The target is a bacterial phytanoyl-CoA dioxygenase.

Target sequence: MLEAQGFVLVPGVLQPAECSALAHDLNANMQAPDRGGHRAHSASGGQRDLLNRPWCQALARRLQQCPALADLLLASAVAVQCTYFEKTPARNWLVPLHQDLSIPVAERVDAPDLNGWSDKDGTLFVQPPAPLLQTLLAVRLHIDPCHADDGPLRVVPASHTQGVLAADAARALRDRAGDVPCLADAGTALVMRPLLLHASCKTSGTSKRRVLHFVFGPAQLPWGLRWRGAVVD

Starting minibinder: MTDEEIKEKLEELKKYFPGLEDKLVFDLLVERLKGVVEQVDDPDDARTNFYFFMWELGGDISDEEALEKAFQVFLKVWQEAKAQ

The two are predicted to dock like this:
Amino acid sequence: MLEAQGFVLVPGVLQPAECSALAHDLNANMQAPDRGGHRAHSASGGQRDLLNRPWCQALARRLQQCPALADLLLASAVAVQCTYFEKTPARNWLVPLHQDLSIPVAERVDAPDLNGWSDKDGTLFVQPPAPLLQTLLAVRLHIDPCHADDGPLRVVPASHTQGVLAADAARALRDRAGDVPCLADAGTALVMRPLLLHASCKTSGTSKRRVLHFVFGPAQLPWGLRWRGAVVD
Amino acid sequence: MTDEEIKEKLEELKKYFPGLEDKLVFDLLVERLKGVVEQVDDPDDARTNFYFFMWELGGDISDEEALEKAFQVFLKVWQEAKAQ
């Protein structure tokens, strides 16, 4: 299923009470205090670099040890990224068809295969070659339900095996193969191969669509690269 | 409006966000913004998407004045493309 289609939905990774507790803690712990009573910066889609937080490290270890994910995550894989996404009326975006191409690293390394360097909120990212990206696995953990009107992620099944695709080729593949919505109850993980083509629509539903997007990968990187913050035991 | 014309007009974004000087990062942002031109018909939605992609790809968005000025660059491109 995962290898053939590039994705799979795994229900019951968190129980409803656990999702509620996590949502409460996220609201309390992630936002810097707003001195004027205002919300944090409204343009932000969420928060990056969460693996530096003890709660996120603990959740990553739990996911790696989760029986429901055991056939999907290699025992040697470690969490290497976690990003929180949340939609609000002021942050109700769509994302056109794309692939995830960048990884967070500790320092710049000058190598011909490493390009696309960027600094995002103090975290350094690079676009490595497709073979490295193919070693990664995304685990998108749903804190809230995501039903048909909640702007679910749409994926192009089996689109993960053709390397990095130019925009025209990506659209042509979607036109031939179609796309499907990833509908999820709270506590469901969407597990994705990294080069899977995906997009999302704006939400018109009532869900906040809060997700924790984890990436798992090898503990060691080539070229002398080091992860920004891998969760090793 | 051609893809090349959109990309040329979006070069001005680099003066607000130096991280866009990397060719692969800039090219990725341009592809995302072309998607907004194709799929978004409301200027408030265009703003929301632009801000999100600047957060996702463009770097530090904490300077709200720079972010809004950069959006005005994109808004002009978006308006020209919609006028066809």

Every structure and binding effect here comes from computation, with nothing measured at the bench.

## Step 1: Positions 39, 56 and 61

We edit the binder with p.Gln39Glu + p.Glu56Leu + p.Ile61Ser, and it ranks about level with the start, which remains the baseline. Glu39 settles against target Leu94, and Leu56 keeps the backbone hydrogen bond to target Lys120. Position 61 trades packing on target His41 for a backbone hydrogen bond to Asp121. Gains and losses may cancel.

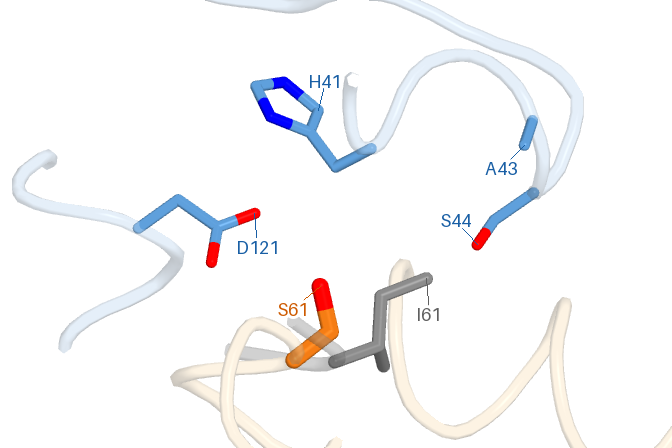
Binder edit p.Ile61Ser, old side chain gray and new orange, with target His41 and Asp121 in blue. Throughout, dashed lines are the polar contacts of just the one model drawn; the discussion ignores those that don't recur across predictions.

## Step 2: Positions 22, 52 and 62

With p.Asp22Asn + p.Phe52Trp + p.Ser62Ala, the design ranks lower. In the baseline, binder Phe52 nestles among target Gly45, Phe85, Trp93 and Val95, while binder Asp22 hydrogen-bonds to the target's Trp117 backbone. Tryptophan may fit less well, but the variant cannot be placed reliably enough to tell.

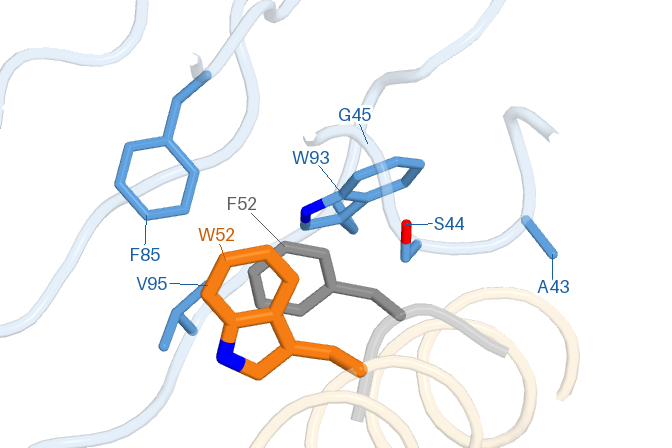
Edit p.Phe52Trp with target Phe85, Trp93 and Val95.

## Step 3: Position 31

The single edit p.Glu31Tyr is computed to be unfavorable. On the binder's second helix, glutamate only grazes target Ala167, whereas tyrosine lies against Leu97, His98 and Ala167 and hydrogen-bonds to the Leu97 backbone. These added contacts do not explain the drop.

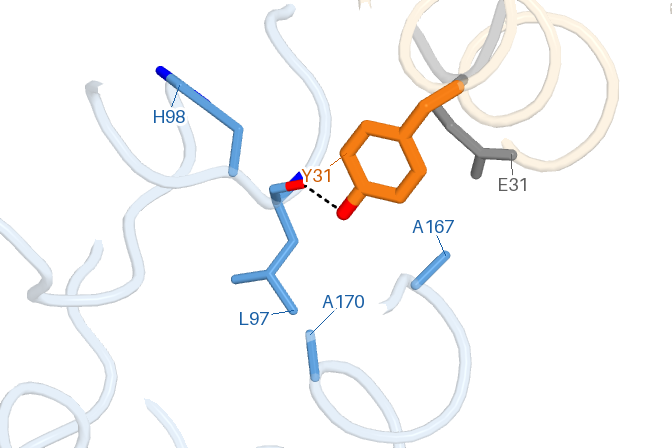
Edit p.Glu31Tyr with target Leu97, His98 and Ala167.

## Step 4: Positions 25 and 38

Next, p.Val25Ile + p.Glu38Arg is predicted to be harmful. Binder Val25 rests on target Gly116, and binder Glu38 just reaches target Arg171. Extra bulk or neighboring positive charges might be responsible, though the new arrangement is uncertain.

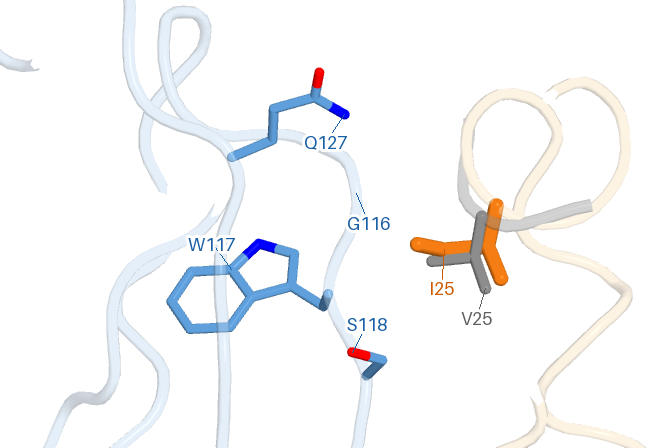
Edit p.Val25Ile with target Gly116, Trp117 and Ser118.

## Step 5: Positions 32 and 61

The pair p.Arg32Ile + p.Ile61His ranks lower. The original side chains each lean on a target histidine, His98 and His41 respectively. Without a dependable model of the new complex, we cannot say what replaces those contacts.

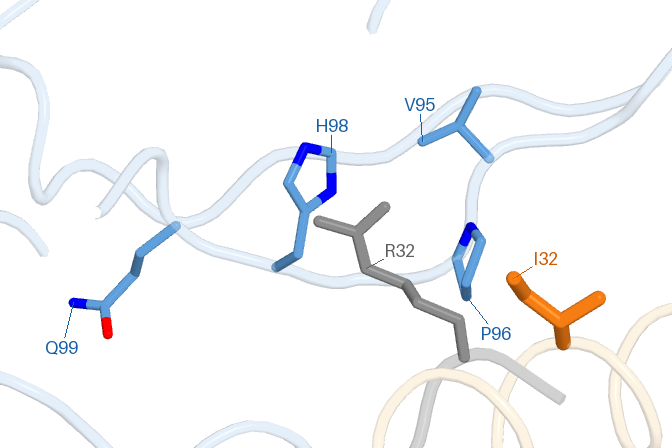
Edit p.Arg32Ile with target Pro96 and His98.

## Step 6: Positions 55, 56 and 64

Under p.Trp55Tyr + p.Glu56Gly + p.Glu64Asp, the modelled interface deteriorates sharply, leaving no trustworthy placement. In the baseline, binder Trp55 spreads across target Ser44 through Arg48 and Phe85. A smaller ring probably covers less of this surface, and glycine may also loosen the binder's third helix.

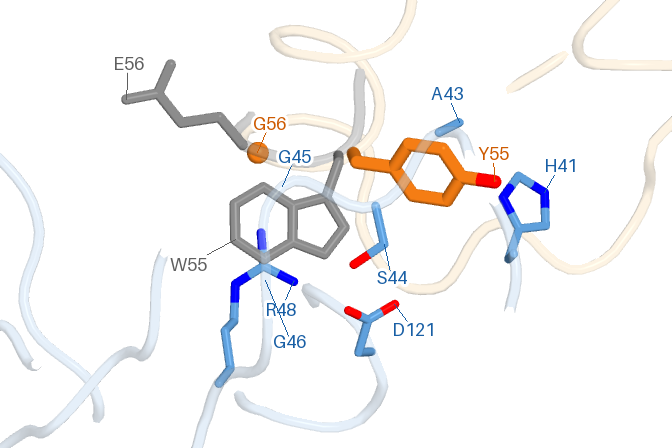
Edits p.Trp55Tyr + p.Glu56Gly, laid onto the baseline pose, with target Ser44, Arg48 and Asp121.

## Step 7: Position 49

On its own, p.Asn49Lys ranks far lower. Binder Asn49 sits against target Trp93 and hydrogen-bonds to the backbone of neighboring Leu94. Where lysine would sit is unclear, but a long, charged side chain seems a poor substitute for a short amide so near the target backbone.

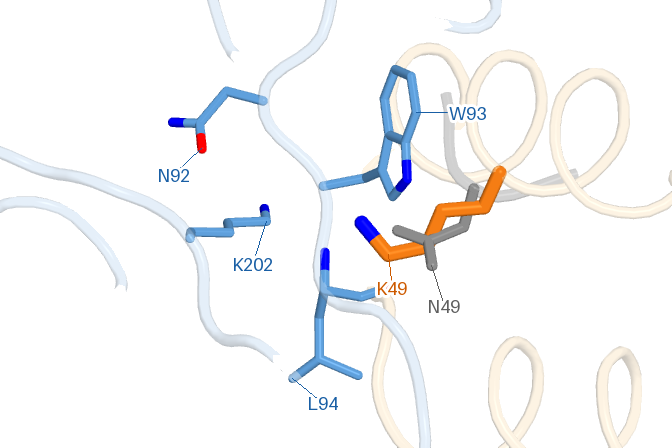
Edit p.Asn49Lys with target Asn92, Trp93 and Leu94.

## Step 8: Positions 22, 52 and 55

The combination p.Asp22Leu + p.Phe52Val + p.Trp55Leu is computed to be strongly unfavorable, and no convincing complex emerges. It removes two binder rings that meet target Phe85, along with the side chain that bonds to target Trp117. Smaller aliphatic groups plausibly leave too much space unfilled.

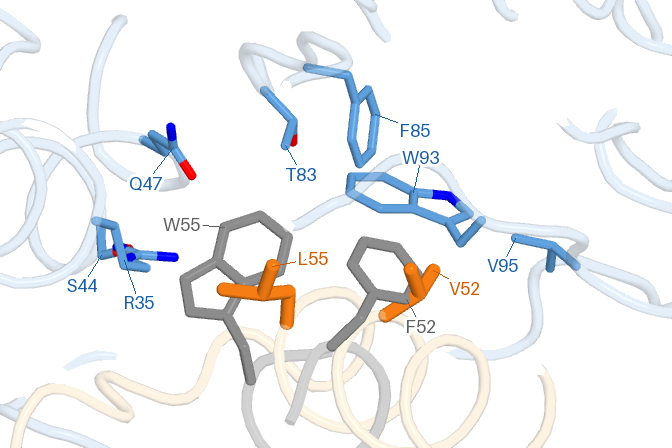
Edits p.Phe52Val + p.Trp55Leu with target Phe85, Trp93 and Val95.

## Step 9: Positions 18 and 57

With p.Pro18Asp + p.Leu57Phe, the modelled interface improves, giving us a new baseline. Neither new residue touches the target steadily, so the benefit looks indirect. Binder Glu56 gains salt bridges to target Arg48 and Lys120, and binder Asp60 no longer sits near the like charge of target Asp121.

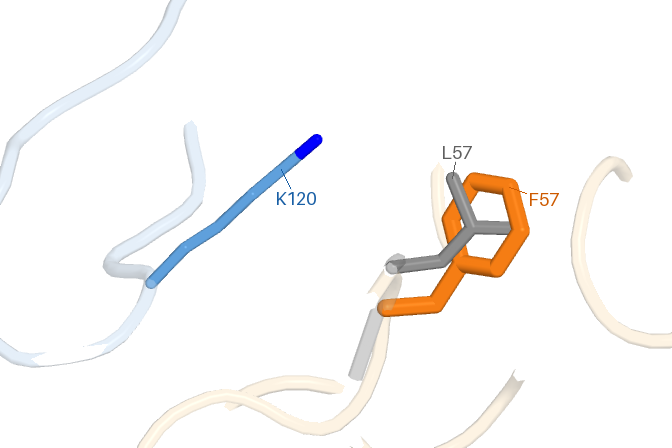
Edit p.Leu57Phe with target Lys120.

## Step 10: Positions 49 and 52

Adding p.Asn49Thr + p.Phe52Ile is predicted to be harmful. Threonine preserves the hydrogen bond to target Leu94 but packs against Pro96 instead of Trp93. Isoleucine keeps target Trp93 while losing Gly45 and Val95, and binder Glu56 loses its bridge to target Arg48. New contacts from the second helix apparently fail to compensate.

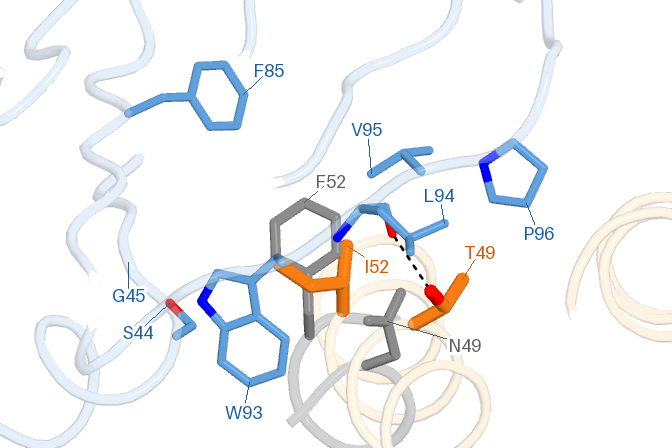
Edits p.Asn49Thr + p.Phe52Ile with target Trp93, Leu94, Val95 and Pro96.

## Step 11: Positions 32 and 56

The design carrying p.Arg32Lys + p.Glu56Val ranks far lower, with its docking unresolved. Valine cannot form the salt bridges to target Arg48 and Lys120, and lysine may not reproduce arginine's packing on target His98. Since leucine was tolerated at 56 before those bridges appeared, their loss or valine's weaker helix preference could matter.

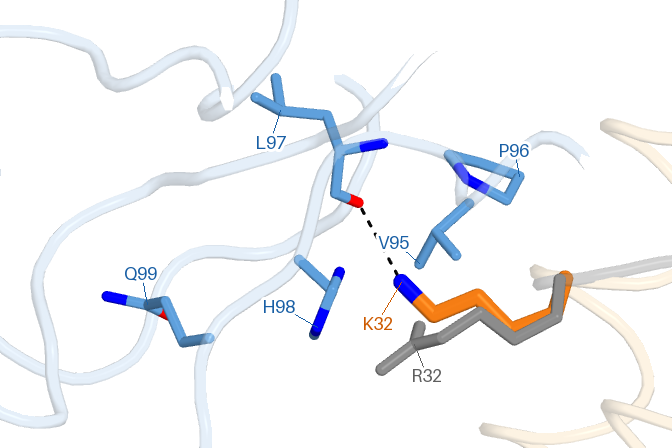
Edit p.Arg32Lys with target Pro96, His98 and Gln99.

## Step 12: Positions 24, 25 and 39

Here p.Leu24Val + p.Val25Asn + p.Gln39Leu is predicted to be very harmful. Binder Leu24 and Val25 cover target Gly116, while binder Gln39 meets target Leu94. A smaller, more polar patch over Gly116 may pack poorly, but we have no reliable geometry to check.

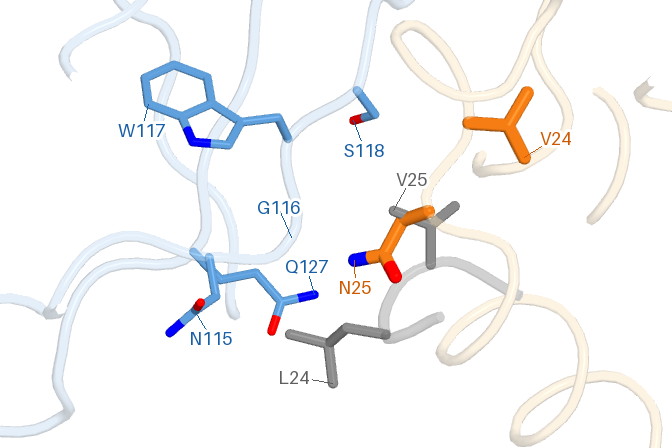
Edits p.Leu24Val + p.Val25Asn with target Asn115 and Gly116.

## Step 13: Positions 45 and 49

After p.Asp45Glu + p.Asn49Arg, the modelled interface deteriorates badly, and the binder's position becomes uncertain. The original aspartate forms a salt bridge with target Lys202, and glutamate at least preserves that charge. Arginine at 49 echoes the earlier lysine, again suggesting that the site beside target Leu94 disfavors long, positive side chains.

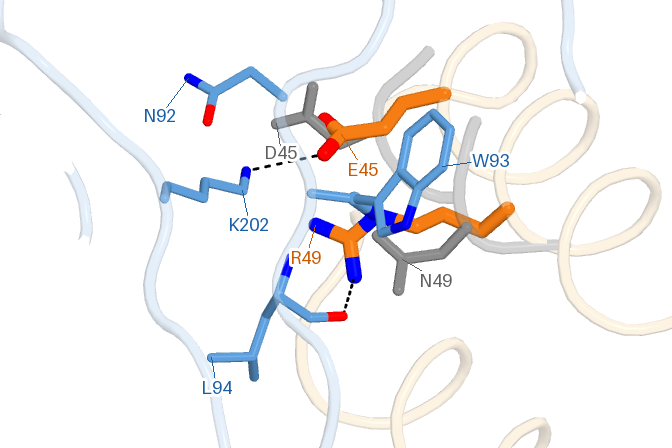
Edits p.Asp45Glu + p.Asn49Arg with target Trp93, Leu94 and Lys202.

## Step 14: Position 32

By itself, p.Arg32His ranks far higher and becomes the baseline. Where arginine met target His98, histidine lies against Leu94 and Pro96, and the binder shifts. Its Leu28 now covers target Pro96 and His98, and its Asp3 bridges to target Arg171, while contacts with target Asn115 through Trp117 are given up. A compact ring may suit this nonpolar patch better than a long, charged chain.

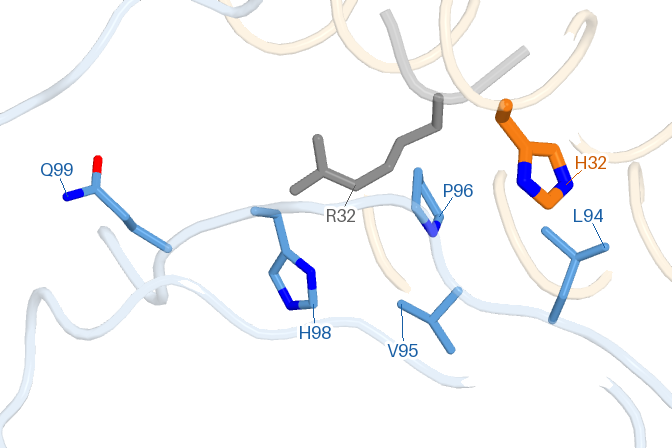
Edit p.Arg32His with target Leu94, Pro96 and His98.

## Step 15: Positions 3, 19 and 56

Together, p.Asp3Glu + p.Gly19Arg + p.Glu56Arg are computed to be favorable and join the baseline. Glu3 keeps the bridge to target Arg171, and Arg19 reaches target Gly116. Position 56 exchanges its salt bridge with target Arg48 for one with Asp100 and adds a hydrogen bond to His98. Any of these edits could contribute.

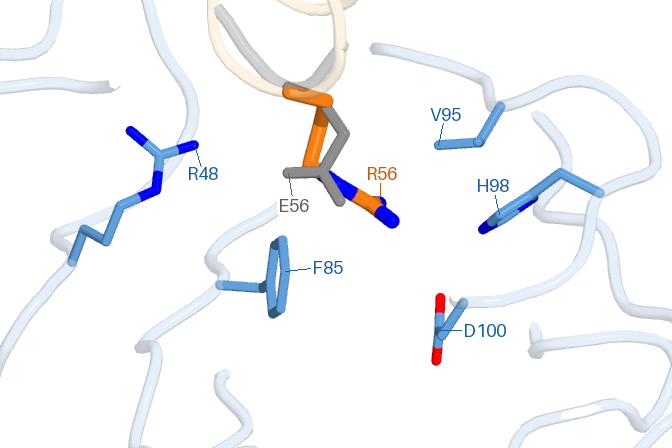
Edit p.Glu56Arg with target Arg48, His98 and Asp100.

## Step 16: Positions 22, 52 and 56

With p.Asp22Lys + p.Phe52Tyr + p.Arg56Glu, the design ranks far lower. Tyr52 loses target Phe85 and Val95 and meets Ala43 and Arg91, perhaps to accommodate its hydroxyl. Glu56 gives up target Asp100 and His98, and binder Glu3 loses its bridge to target Arg171. Earlier baselines carried Glu56, so that reversal may not be the whole explanation.

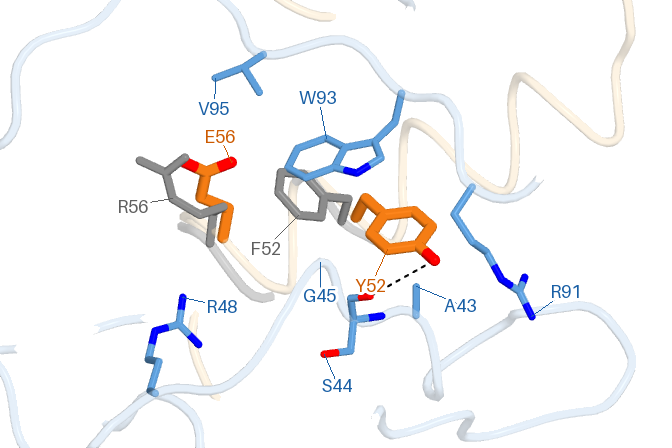
Edits p.Phe52Tyr + p.Arg56Glu with target Arg48, Arg91 and Trp93.

## Step 17: Position 35

The edit p.Gly35Ser is predicted to be harmless but offers no clear gain, so the baseline stays. Glycine and serine both only brush target Leu94, suggesting room for a small side chain.

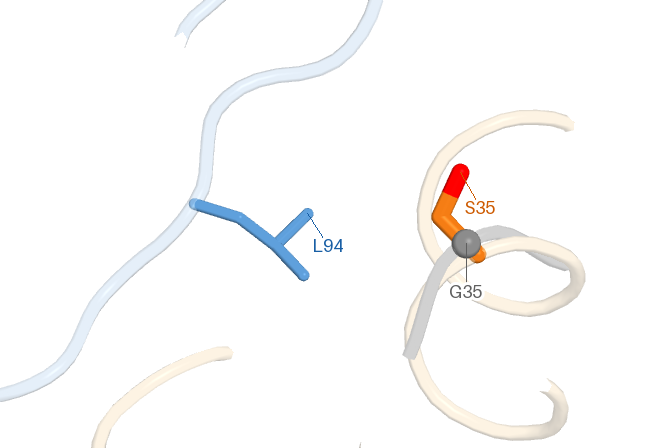
Edit p.Gly35Ser with target Leu94.

## Step 18: Position 24

With p.Leu24Ile, the ranking is essentially unchanged, and we keep the baseline. Leucine skims several target residues, including Leu101, while isoleucine packs more definitely against Leu101. Either hydrophobic shape seems acceptable.

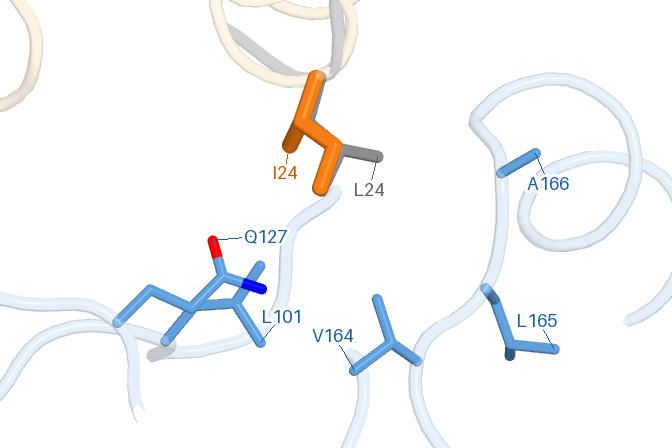
Edit p.Leu24Ile with target Leu101, Gln127 and Val164.

## What the predictions favor

The best design comes from step 15. It carries p.Asp3Glu + p.Pro18Asp + p.Gly19Arg + p.Arg32His + p.Glu56Arg + p.Leu57Phe, ranks far higher than the start, and has a confidently predicted interface.

Final sequence: MTEEEIKEKLEELKKYFDRLEDKLVFDLLVEHLKGVVEQVDDPDDARTNFYFFMWRFGGDISDEEALEKAFQVFLKVWQEAKAQ

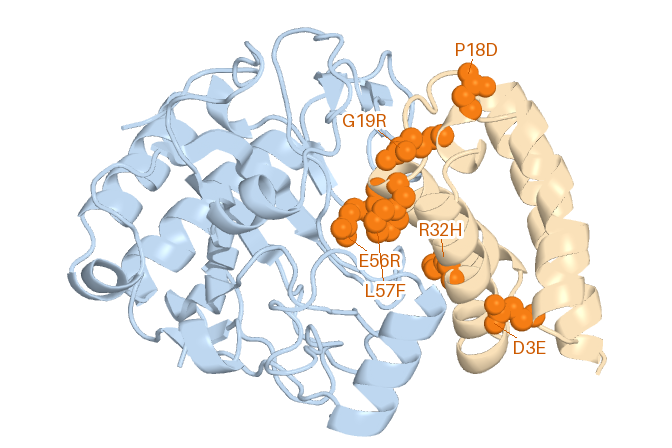
The final complex, target pale blue and binder pale orange, with side chains that differ from the start as orange spheres.

The predictions favor a binder whose third helix presents a short amide, Asn49, to the backbone of target Asn92 and Leu94, and two aromatics, Phe52 and Trp55, to the surface around target Ser44 and Phe85. On the second helix, they favor His32 against target Leu94 and Pro96, the only gain traced to a single edit, with nonpolar binder Leu28 alongside.

Other preferences rest on grouped edits: Arg56 pairs with target Asp100, Phe57 ends up against target Val95 and His98, and an acidic residue at binder position 3 pairs with target Arg171.

The predictions argue against long, positive side chains at binder position 49. Every design replacing Phe52 or Trp55 also ranks lower, though always with other edits present. Extra contacts alone are a poor guide, as binder Tyr31 shows, so the favored course is to preserve the amide and aromatic core and adjust the fit around it.